A binder for this site on Cupin faces a mixed surface. The target's strands carry greasy side chains next to charged ones, and the loops around them add more polar groups. Covering hydrophobic atoms is generally favorable, but a polar group that loses its water needs a new partner. Here a nanobody (VHH) of 114 residues takes on that problem. Every structure and binding outcome described comes from a computer prediction, and none is measured.

The target sequence: MAEVSSGKPYLEMVLHDGSRIRTFDPKVDDAELVWHRDEKTRRIIVMEGYGWELQMDNKKPIDLLEGHSYTINRMEYHRIIKGDSTLVLRIIEV

The starting nanobody: DVQLQESGGGLVQAGGSLRLSCAASGSTSGFYVLGWWRQAPGKEREFVARIYLGGLKSLADSVKGRFTISIDSAENTLALQMNRLKPEDTAVYYCFAKDLNSYWGQGTQVTVSS

Folding the sequences together gives this model.
Amino acid sequence: MAEVSSGKPYLEMVLHDGSRIRTFDPKVDDAELVWHRDEKTRRIIVMEGYGWELQMDNKKPIDLLEGHSYTINRMEYHRIIKGDSTLVLRIIEV
Amino acid sequence: DVQLQESGGGLVQAGGSLRLSCAASGSTSGFYVLGWWRQAPGKEREFVARIYLGGLKSLADSVKGRFTISIDSAENTLALQMNRLKPEDTAVYYCFAKDLNSYWGQGTQVTVSS
Repeated sequence: MAEVSSGKPYLEMVLHDGSRIRTFDPKVDDAELVWHRDEKTRRIIVMEGYGWELQMDNKKPIDLLEGHSYTINRMEYHRIIKGDSTLVLRIIEV
Repeated sequence: DVQLQESGGGLVQAGGSLRLSCAASGSTSGFYVLGWWRQAPGKEREFVARIYLGGLKSLADSVKGRFTISIDSAENTLALQMNRLKPEDTAVYYCFAKDLNSYWGQGTQVTVSS
């Protein structure tokens, strides 16, 4: 069994092109999906998922739709809100 | 230009085992999930097992405890170990991979005799 990093609500692998794949199990505890910010701007591509949302600081949640991309600017607080399926994101730091 | 090629299919008696393999070529660096589907004559193609990049696995209820999905990192191939095979497992088994597009192999026949 592959060891899952303690304290993180996802599994992550770095791809050959330097981007990352993050996989969220829909059984993840909602409390683990905490508000946070990142030092680098990220482009997020939804590879797979249903019912998940992205919420930026002081804004209404928006749907994370399969095949769509989203930009999260550096130092902006955000969180993921749990949906009904496995969520797979490809993340590119810019 | 992705190509998936299955191997390891064949005829086996009920209760026996088979191991399927799938080799991928072409632009494979973007795959986030690999898996197996199967199709019996006159039925729709059905999910068997998948493994996500990072190790999360999912198996159909009908094969849990009997089938194991894995990636052979040395050979860079997807494998399906099938134990305690039943006649109901008779089907063409397809290797599946996905980035934003879906890719399918040509399939390998598995026949389980009673």

Residues are numbered sequentially along each chain, without an antibody numbering scheme. Each trial makes one replacement in the template, meaning the best nanobody so far. Its binding loops are CDR1, CDR2 and CDR3.

## Trial 1: Gly54Glu

Gly54 in CDR2 only grazes the target's Leu11 and Met13. What happens when glutamate takes its place?

The replacement is predicted to be harmful, and no reliable binding pose emerges. A charge may be unwelcome beside these hydrophobic residues, or the loop may need glycine's backbone freedom.

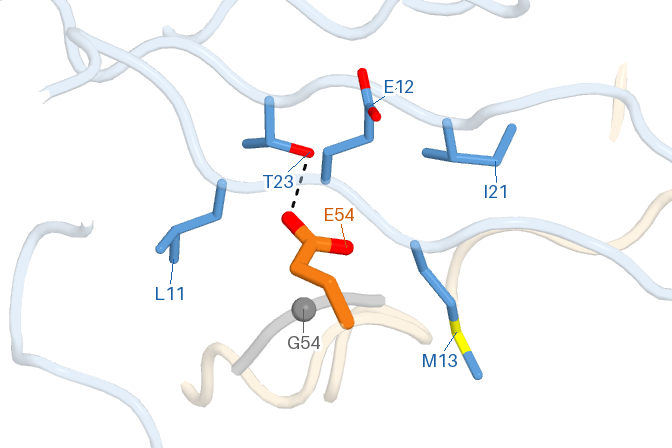
Gly54Glu, with the old residue gray, the new one orange, and target residues including Leu11 and Met13 blue. Dashes in these pictures mark polar contacts in a single prediction; a bond that most other predictions lack is treated as absent in the text.

## Trial 2: Leu53Arg

Leu53 in CDR2 rests against the target's Met13 and Ile21. How does arginine fare there?

The modelled interaction gets weaker, and the nanobody cannot be placed with confidence. A likely cause is the cost of bringing a charged group onto a greasy patch.

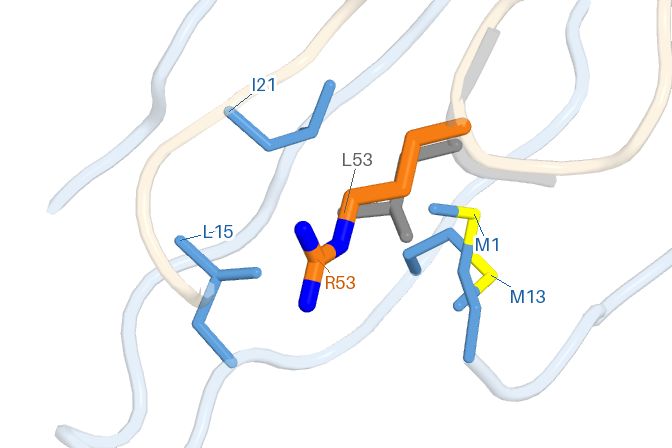
Leu53Arg beside the target's Met13, Leu15 and Ile21.

## Trial 3: Gly55Glu

Gly55 in CDR2 scarcely reaches the target's Leu11. What does glutamate do here?

It is predicted to be helpful, and Gly55Glu enters the template. Glu55 lies against Leu11, probably using the hydrocarbon part of its side chain, and the pose shifts. The binder's Arg50 forms a salt bridge with target Glu48, and its Leu53 reaches target Leu11 and Glu12. Meanwhile, binder Tyr32 loses its packing and backbone hydrogen bond with target Met47, along with its hydrogen bond to Glu48. The gain may reflect this whole rearrangement.

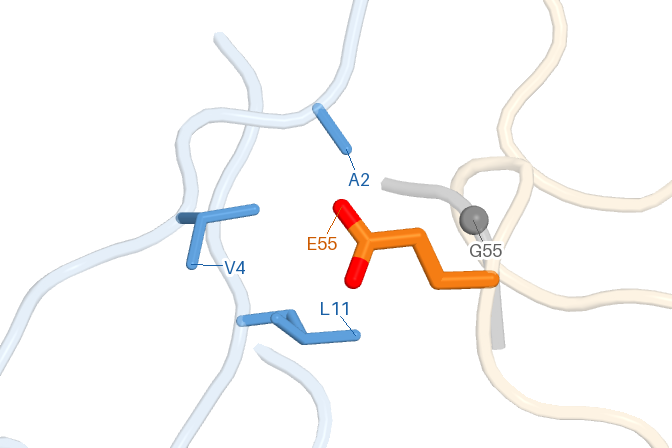
Gly55Glu with the target's Ala2, Val4 and Leu11.

## Trial 4: Leu100Phe

Leu100 in CDR3 now sits against the target's Leu15, Asp17 and Arg90. What comes of giving it phenylalanine's ring?

A weaker modelled interaction results, with no dependable pose. Both side chains are hydrophobic, so the ring's size or flat shape is the likelier difficulty.

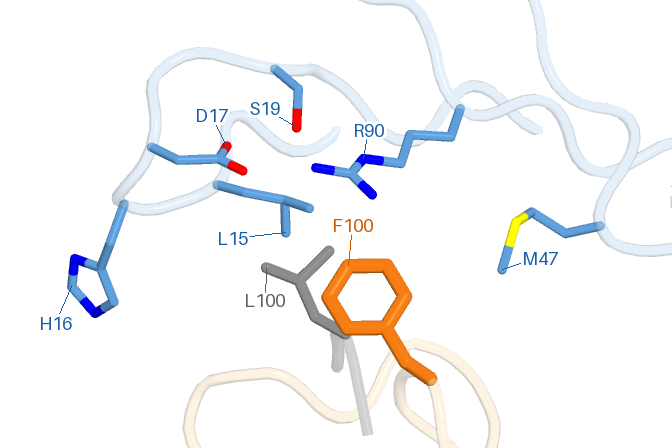
Leu100Phe near the target's Leu15, Asp17 and Arg90.

## Trial 5: Ser58Glu

Ser58 in CDR2 has no lasting contact with the target. Does changing it to glutamate matter?

The modelled interaction gets much stronger, and the template takes on Ser58Glu. Glu58 forms a hydrogen bond with Thr86 in a target loop, suggesting that the longer side chain spans a gap that serine cannot. At target Glu48, the hydrogen bond from binder Tyr32 returns, while the salt bridge from binder Arg50 disappears.

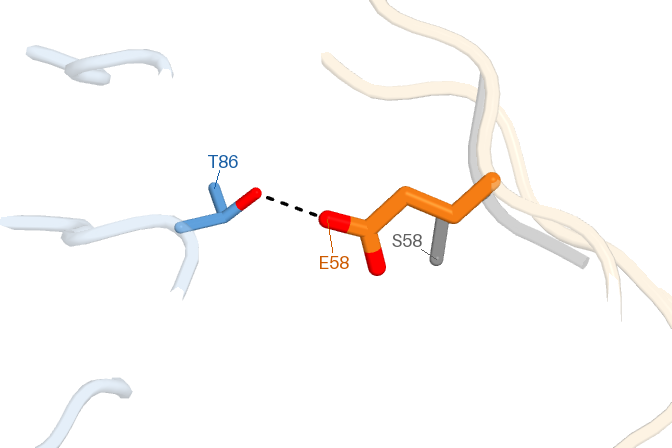
Ser58Glu and the target's Thr86.

## Trial 6: Phe31Ile

Phe31 in CDR1 just brushes the target's Met13. What if it becomes isoleucine?

The replacement is predicted to be harmless but brings no gain, so the template keeps phenylalanine. Ile31 brushes Met13 in the same way, and a few contacts elsewhere lapse. This side chain seems to contribute little to the interface.

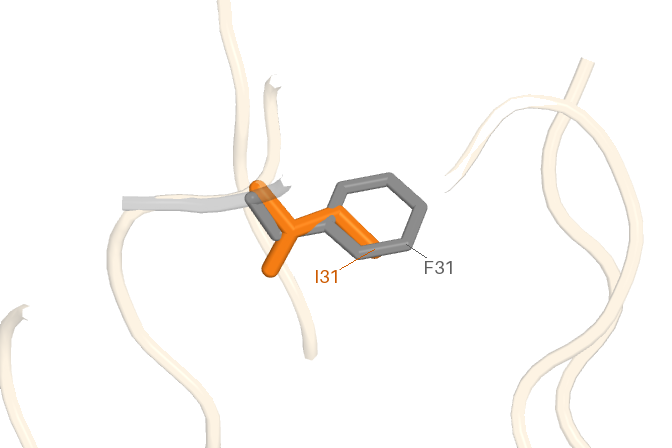
Phe31Ile, with no target residue near enough to draw.

## Trial 7: Tyr32Lys

Tyr32 in CDR1 covers the target's Ile21 and Val88 and hydrogen-bonds to its Glu48. How does a positively charged lysine compare?

Lysine is predicted to be very harmful, leaving the pose uncertain. It could in principle pair with Glu48, but that apparently cannot make up for removing a broad ring from two hydrophobic residues.

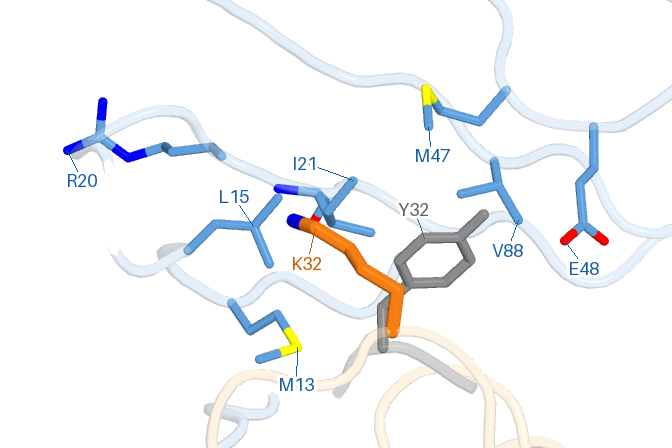
Tyr32Lys laid onto the template's pose, with the target's Ile21, Glu48 and Val88.

## Trial 8: Tyr32Ile

What if the same tyrosine, with its contacts to target Ile21, Val88 and Glu48, gives way to hydrophobic isoleucine?

The modelled interaction weakens. Ile32 touches the target's Ile21 and Met47, but it misses Val88 and cannot hydrogen-bond to Glu48. Hydrophobicity seems to supply only part of what tyrosine offers, with the ring's reach probably mattering too.

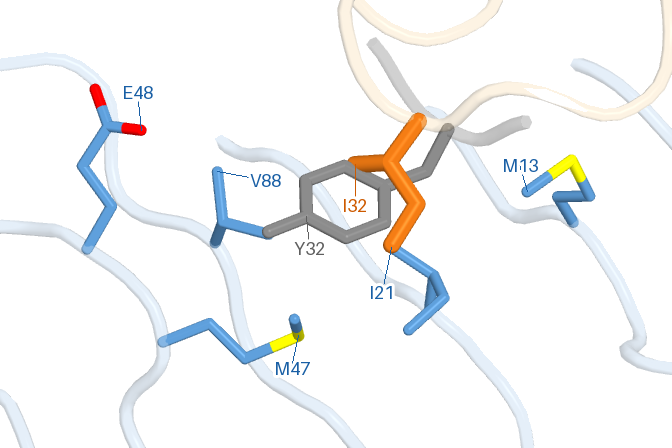
Tyr32Ile among the target's Ile21, Met47, Glu48 and Val88.

## Trial 9: Asp99Val

Asp99 in CDR3 makes no consistent contact with the target. What is the effect of valine?

The modelled interaction becomes much weaker. Val99 grazes target Met47, while the binder's Leu53, Leu56 and Leu100 lose touch with target Ala2, Thr86 and Leu15, respectively. The same losses accompany the harmless Phe31Ile, so they do not explain the result. Aspartate may help hold CDR3 in shape.

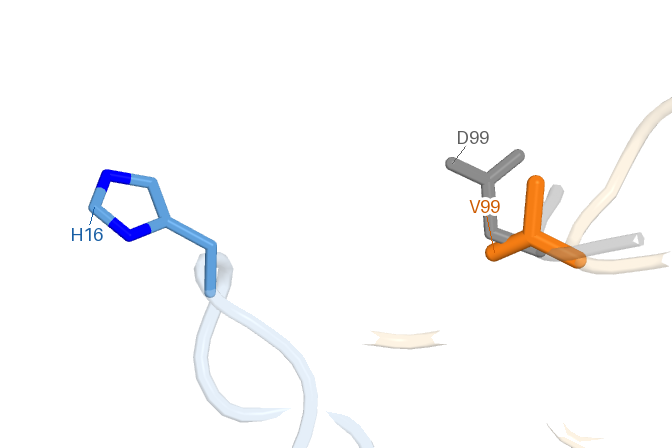
Asp99Val near the target's His16.

## Trial 10: Leu53Ser

Leu53 now lies across the target's Ala2, Leu11, Glu12 and Met13. What follows when it shrinks to a polar serine?

The modelled interaction stays about the same, and leucine remains in the template. Of those partners Ser53 keeps only Leu11, and binder Tyr32 and Leu56 let go of target Glu48 and Thr86, respectively. Leucine's broad contact here appears dispensable.

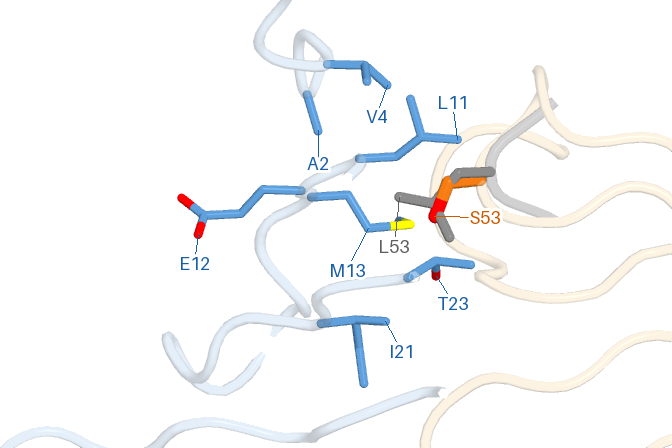
Leu53Ser with the target's Ala2, Leu11, Glu12 and Met13.

## Trial 11: Leu100Tyr

Leu100 leans on the target's Leu15 and Arg90. How does tyrosine, a ring bearing a hydroxyl, perform?

This replacement is predicted to be harmful. Tyr100 lies against Arg90 and hydrogen-bonds to it, but leaves Leu15. Together with the phenylalanine result, this suggests that leucine's shape suits the spot better than a ring, even one that adds a hydrogen bond.

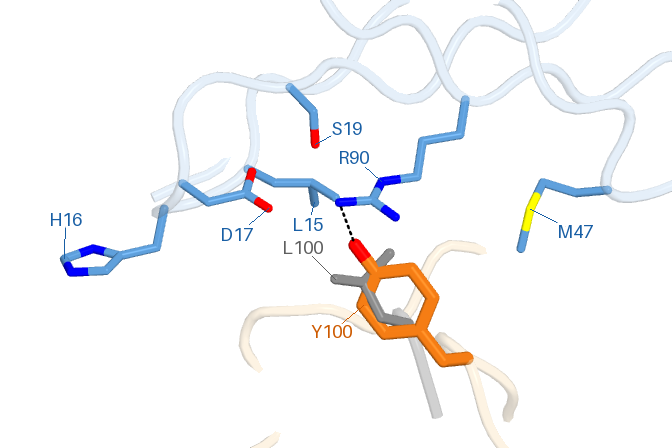
Leu100Tyr beside the target's Leu15 and Arg90.

## Trial 12: Leu53Val

Valine is one carbon smaller than leucine. How does it do in place of Leu53, against target Ala2, Leu11, Glu12 and Met13?

It is predicted to be very harmful. Val53 retains only Met13, and binder Glu55 also comes off Leu11. Since serine is tolerated, small size alone is an unlikely cause. Valine's branching next to the backbone may disturb how the loop meets Leu11.

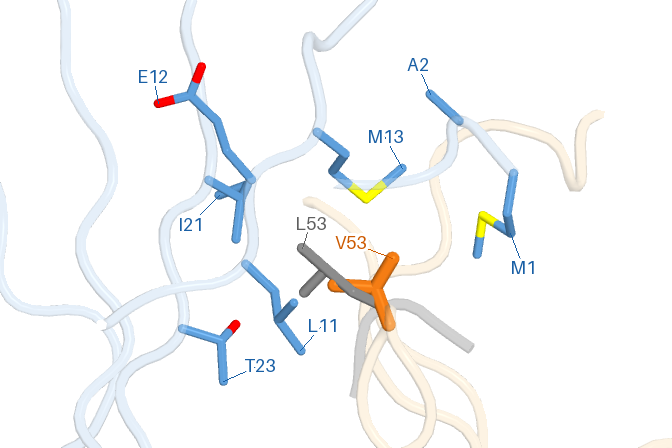
Leu53Val near the target's Leu11, Glu12 and Met13.

## Trial 13: Leu53Trp

With Leu53 still on target Ala2, Leu11, Glu12 and Met13, what does the much larger tryptophan bring?

The modelled interaction gets weaker. Trp53 contacts Leu11 and Met13 but neither Ala2 nor Glu12. Serine gives up more without penalty, so the difficulty is probably in accommodating the bulky ring.

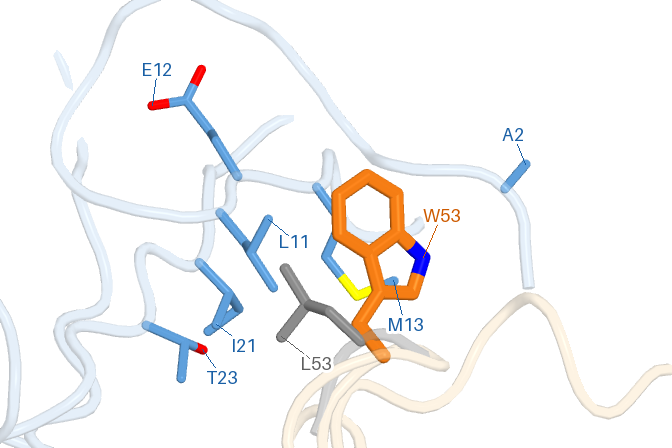
Leu53Trp with the target's Ala2, Leu11, Glu12 and Met13.

## Trial 14: Leu56Trp

Leu56 in CDR2 meets the target's loop residues Asp25 and Thr86. What does tryptophan do in this position?

A much weaker modelled interaction follows. Trp56 spreads over target Leu11, Thr23, Phe24 and Asp25 but leaves Thr86, and binder Leu53 loses target Ala2. Touching more residues need not mean fitting better, and the ring may crowd this part of the interface.

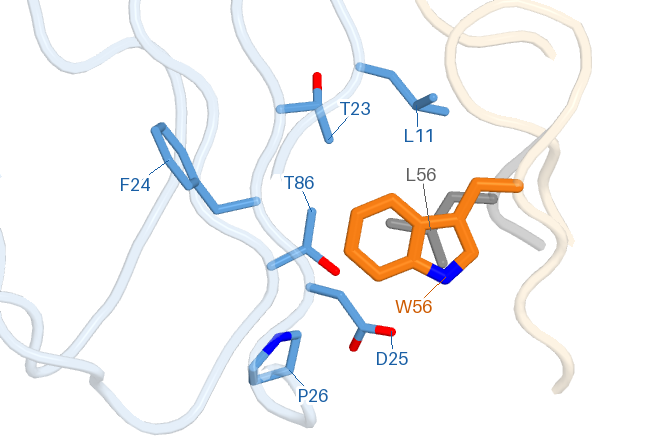
Leu56Trp among the target's Leu11, Thr23, Phe24, Asp25 and Thr86.

## Trial 15: Leu56Ser

And if Leu56, against target Asp25 and Thr86, becomes a small serine?

Serine is predicted to be harmful too, though less so than tryptophan. It loses both partners and only skims target Leu11. The two results suggest that a medium-sized side chain fills this space best.

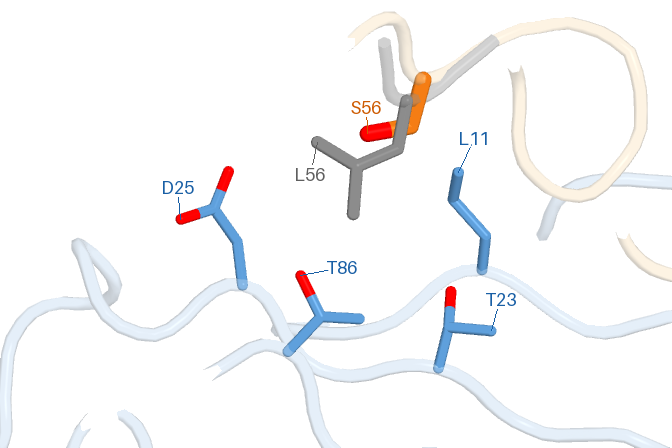
Leu56Ser with the target's Leu11, Asp25 and Thr86.

## Trial 16: Gly30Asp

Gly30 in CDR1 makes faint contact with the target's Met13 and Leu15. What changes with aspartate?

The replacement is predicted to be helpful and joins the template. Asp30 settles against target Leu15 and His16, hydrogen-bonding to both the backbone and side chain of His16. Binder Ser29 gains a hydrogen bond to that histidine as well. The short acidic side chain plausibly anchors CDR1 to this target loop.

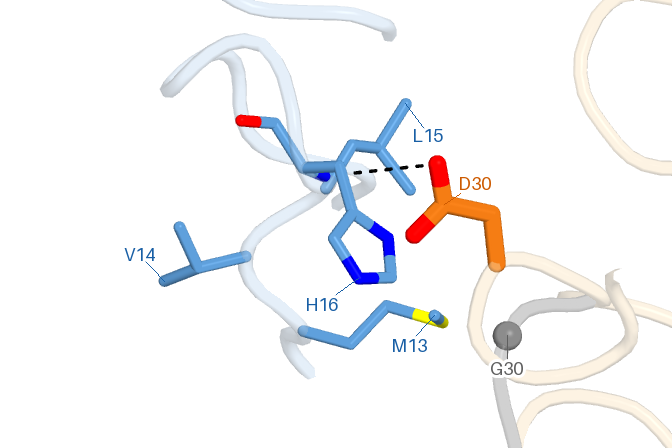
Gly30Asp beside the target's Met13, Val14, Leu15 and His16.

## Trial 17: Tyr32Asn

In the current template, Tyr32 rests on target Ile21 and Val88 without its hydrogen bond to Glu48. How does asparagine, polar but uncharged, compare?

The modelled interaction gets far weaker, and no trustworthy pose is found. Both lysine and asparagine cost more than isoleucine, which points to hydrophobic coverage as the main job of this position.

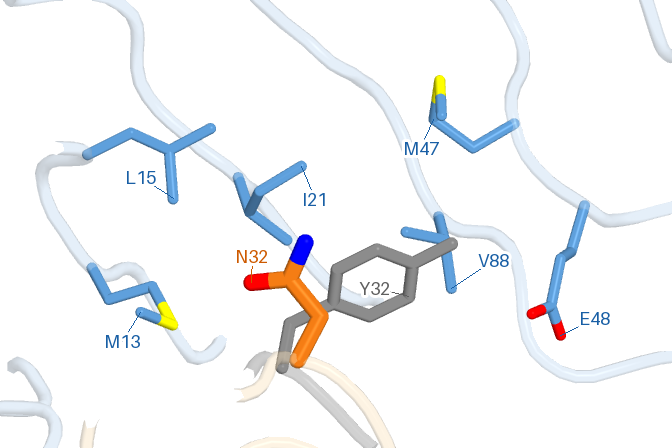
Tyr32Asn laid onto the template's pose, with the target's Ile21, Glu48 and Val88.

## Trial 18: Glu55Leu

Glu55 lies against the target's Val4 and Leu11. What happens when leucine replaces it and the charge is gone?

The replacement is predicted to be harmless, with no clear gain, so glutamate stays. Leu55 keeps the contact with Leu11 but not Val4. The earlier benefit at this position therefore probably comes from having a side chain that reaches Leu11, more than from its charge.

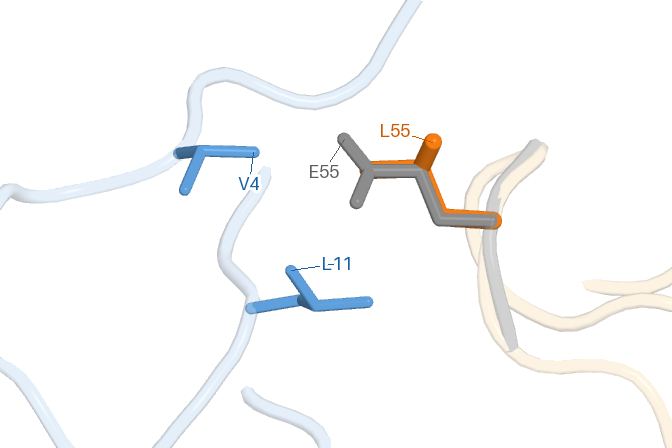
Glu55Leu with the target's Val4 and Leu11.

## The resulting design

The best design carries Gly30Asp, Gly55Glu and Ser58Glu. Its modelled interaction is much stronger than that of the starting nanobody, and its interface is predicted with confidence.

Its sequence: DVQLQESGGGLVQAGGSLRLSCAASGSTSDFYVLGWWRQAPGKEREFVARIYLGELKELADSVKGRFTISIDSAENTLALQMNRLKPEDTAVYYCFAKDLNSYWGQGTQVTVSS

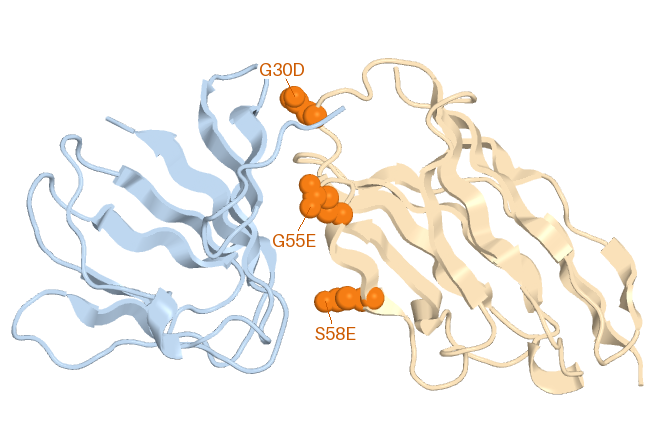
The whole final complex, with the target pale blue, the binder pale orange, and the side chains from Gly30Asp, Gly55Glu and Ser58Glu as orange spheres.

The predictions favor a binder that covers the target's strands with aromatic and aliphatic side chains. Tyr32, over target Ile21 and Val88, outperforms every alternative tried. Binder Tyr52 contacts target Thr23, Thr86 and Val88 and hydrogen-bonds to Glu48, though no trial tests its importance. Leucine is preferred at binder position 100, against target Leu15 and Arg90, and at position 56, against target Asp25. Target Leu11 is served by leucine or serine at binder position 53, and by glutamate or leucine at 55.

Around this center, the predictions reward acidic side chains that find hydrogen-bond partners in the target's loops: binder Asp30 with His16, and binder Glu58 with Thr86. They argue against rings at binder positions 53, 56 and 100, arginine or valine at 53, and especially lysine or asparagine at 32. They also favor keeping Gly54 over glutamate and Asp99 over valine, even though these two binder residues make little contact with the target.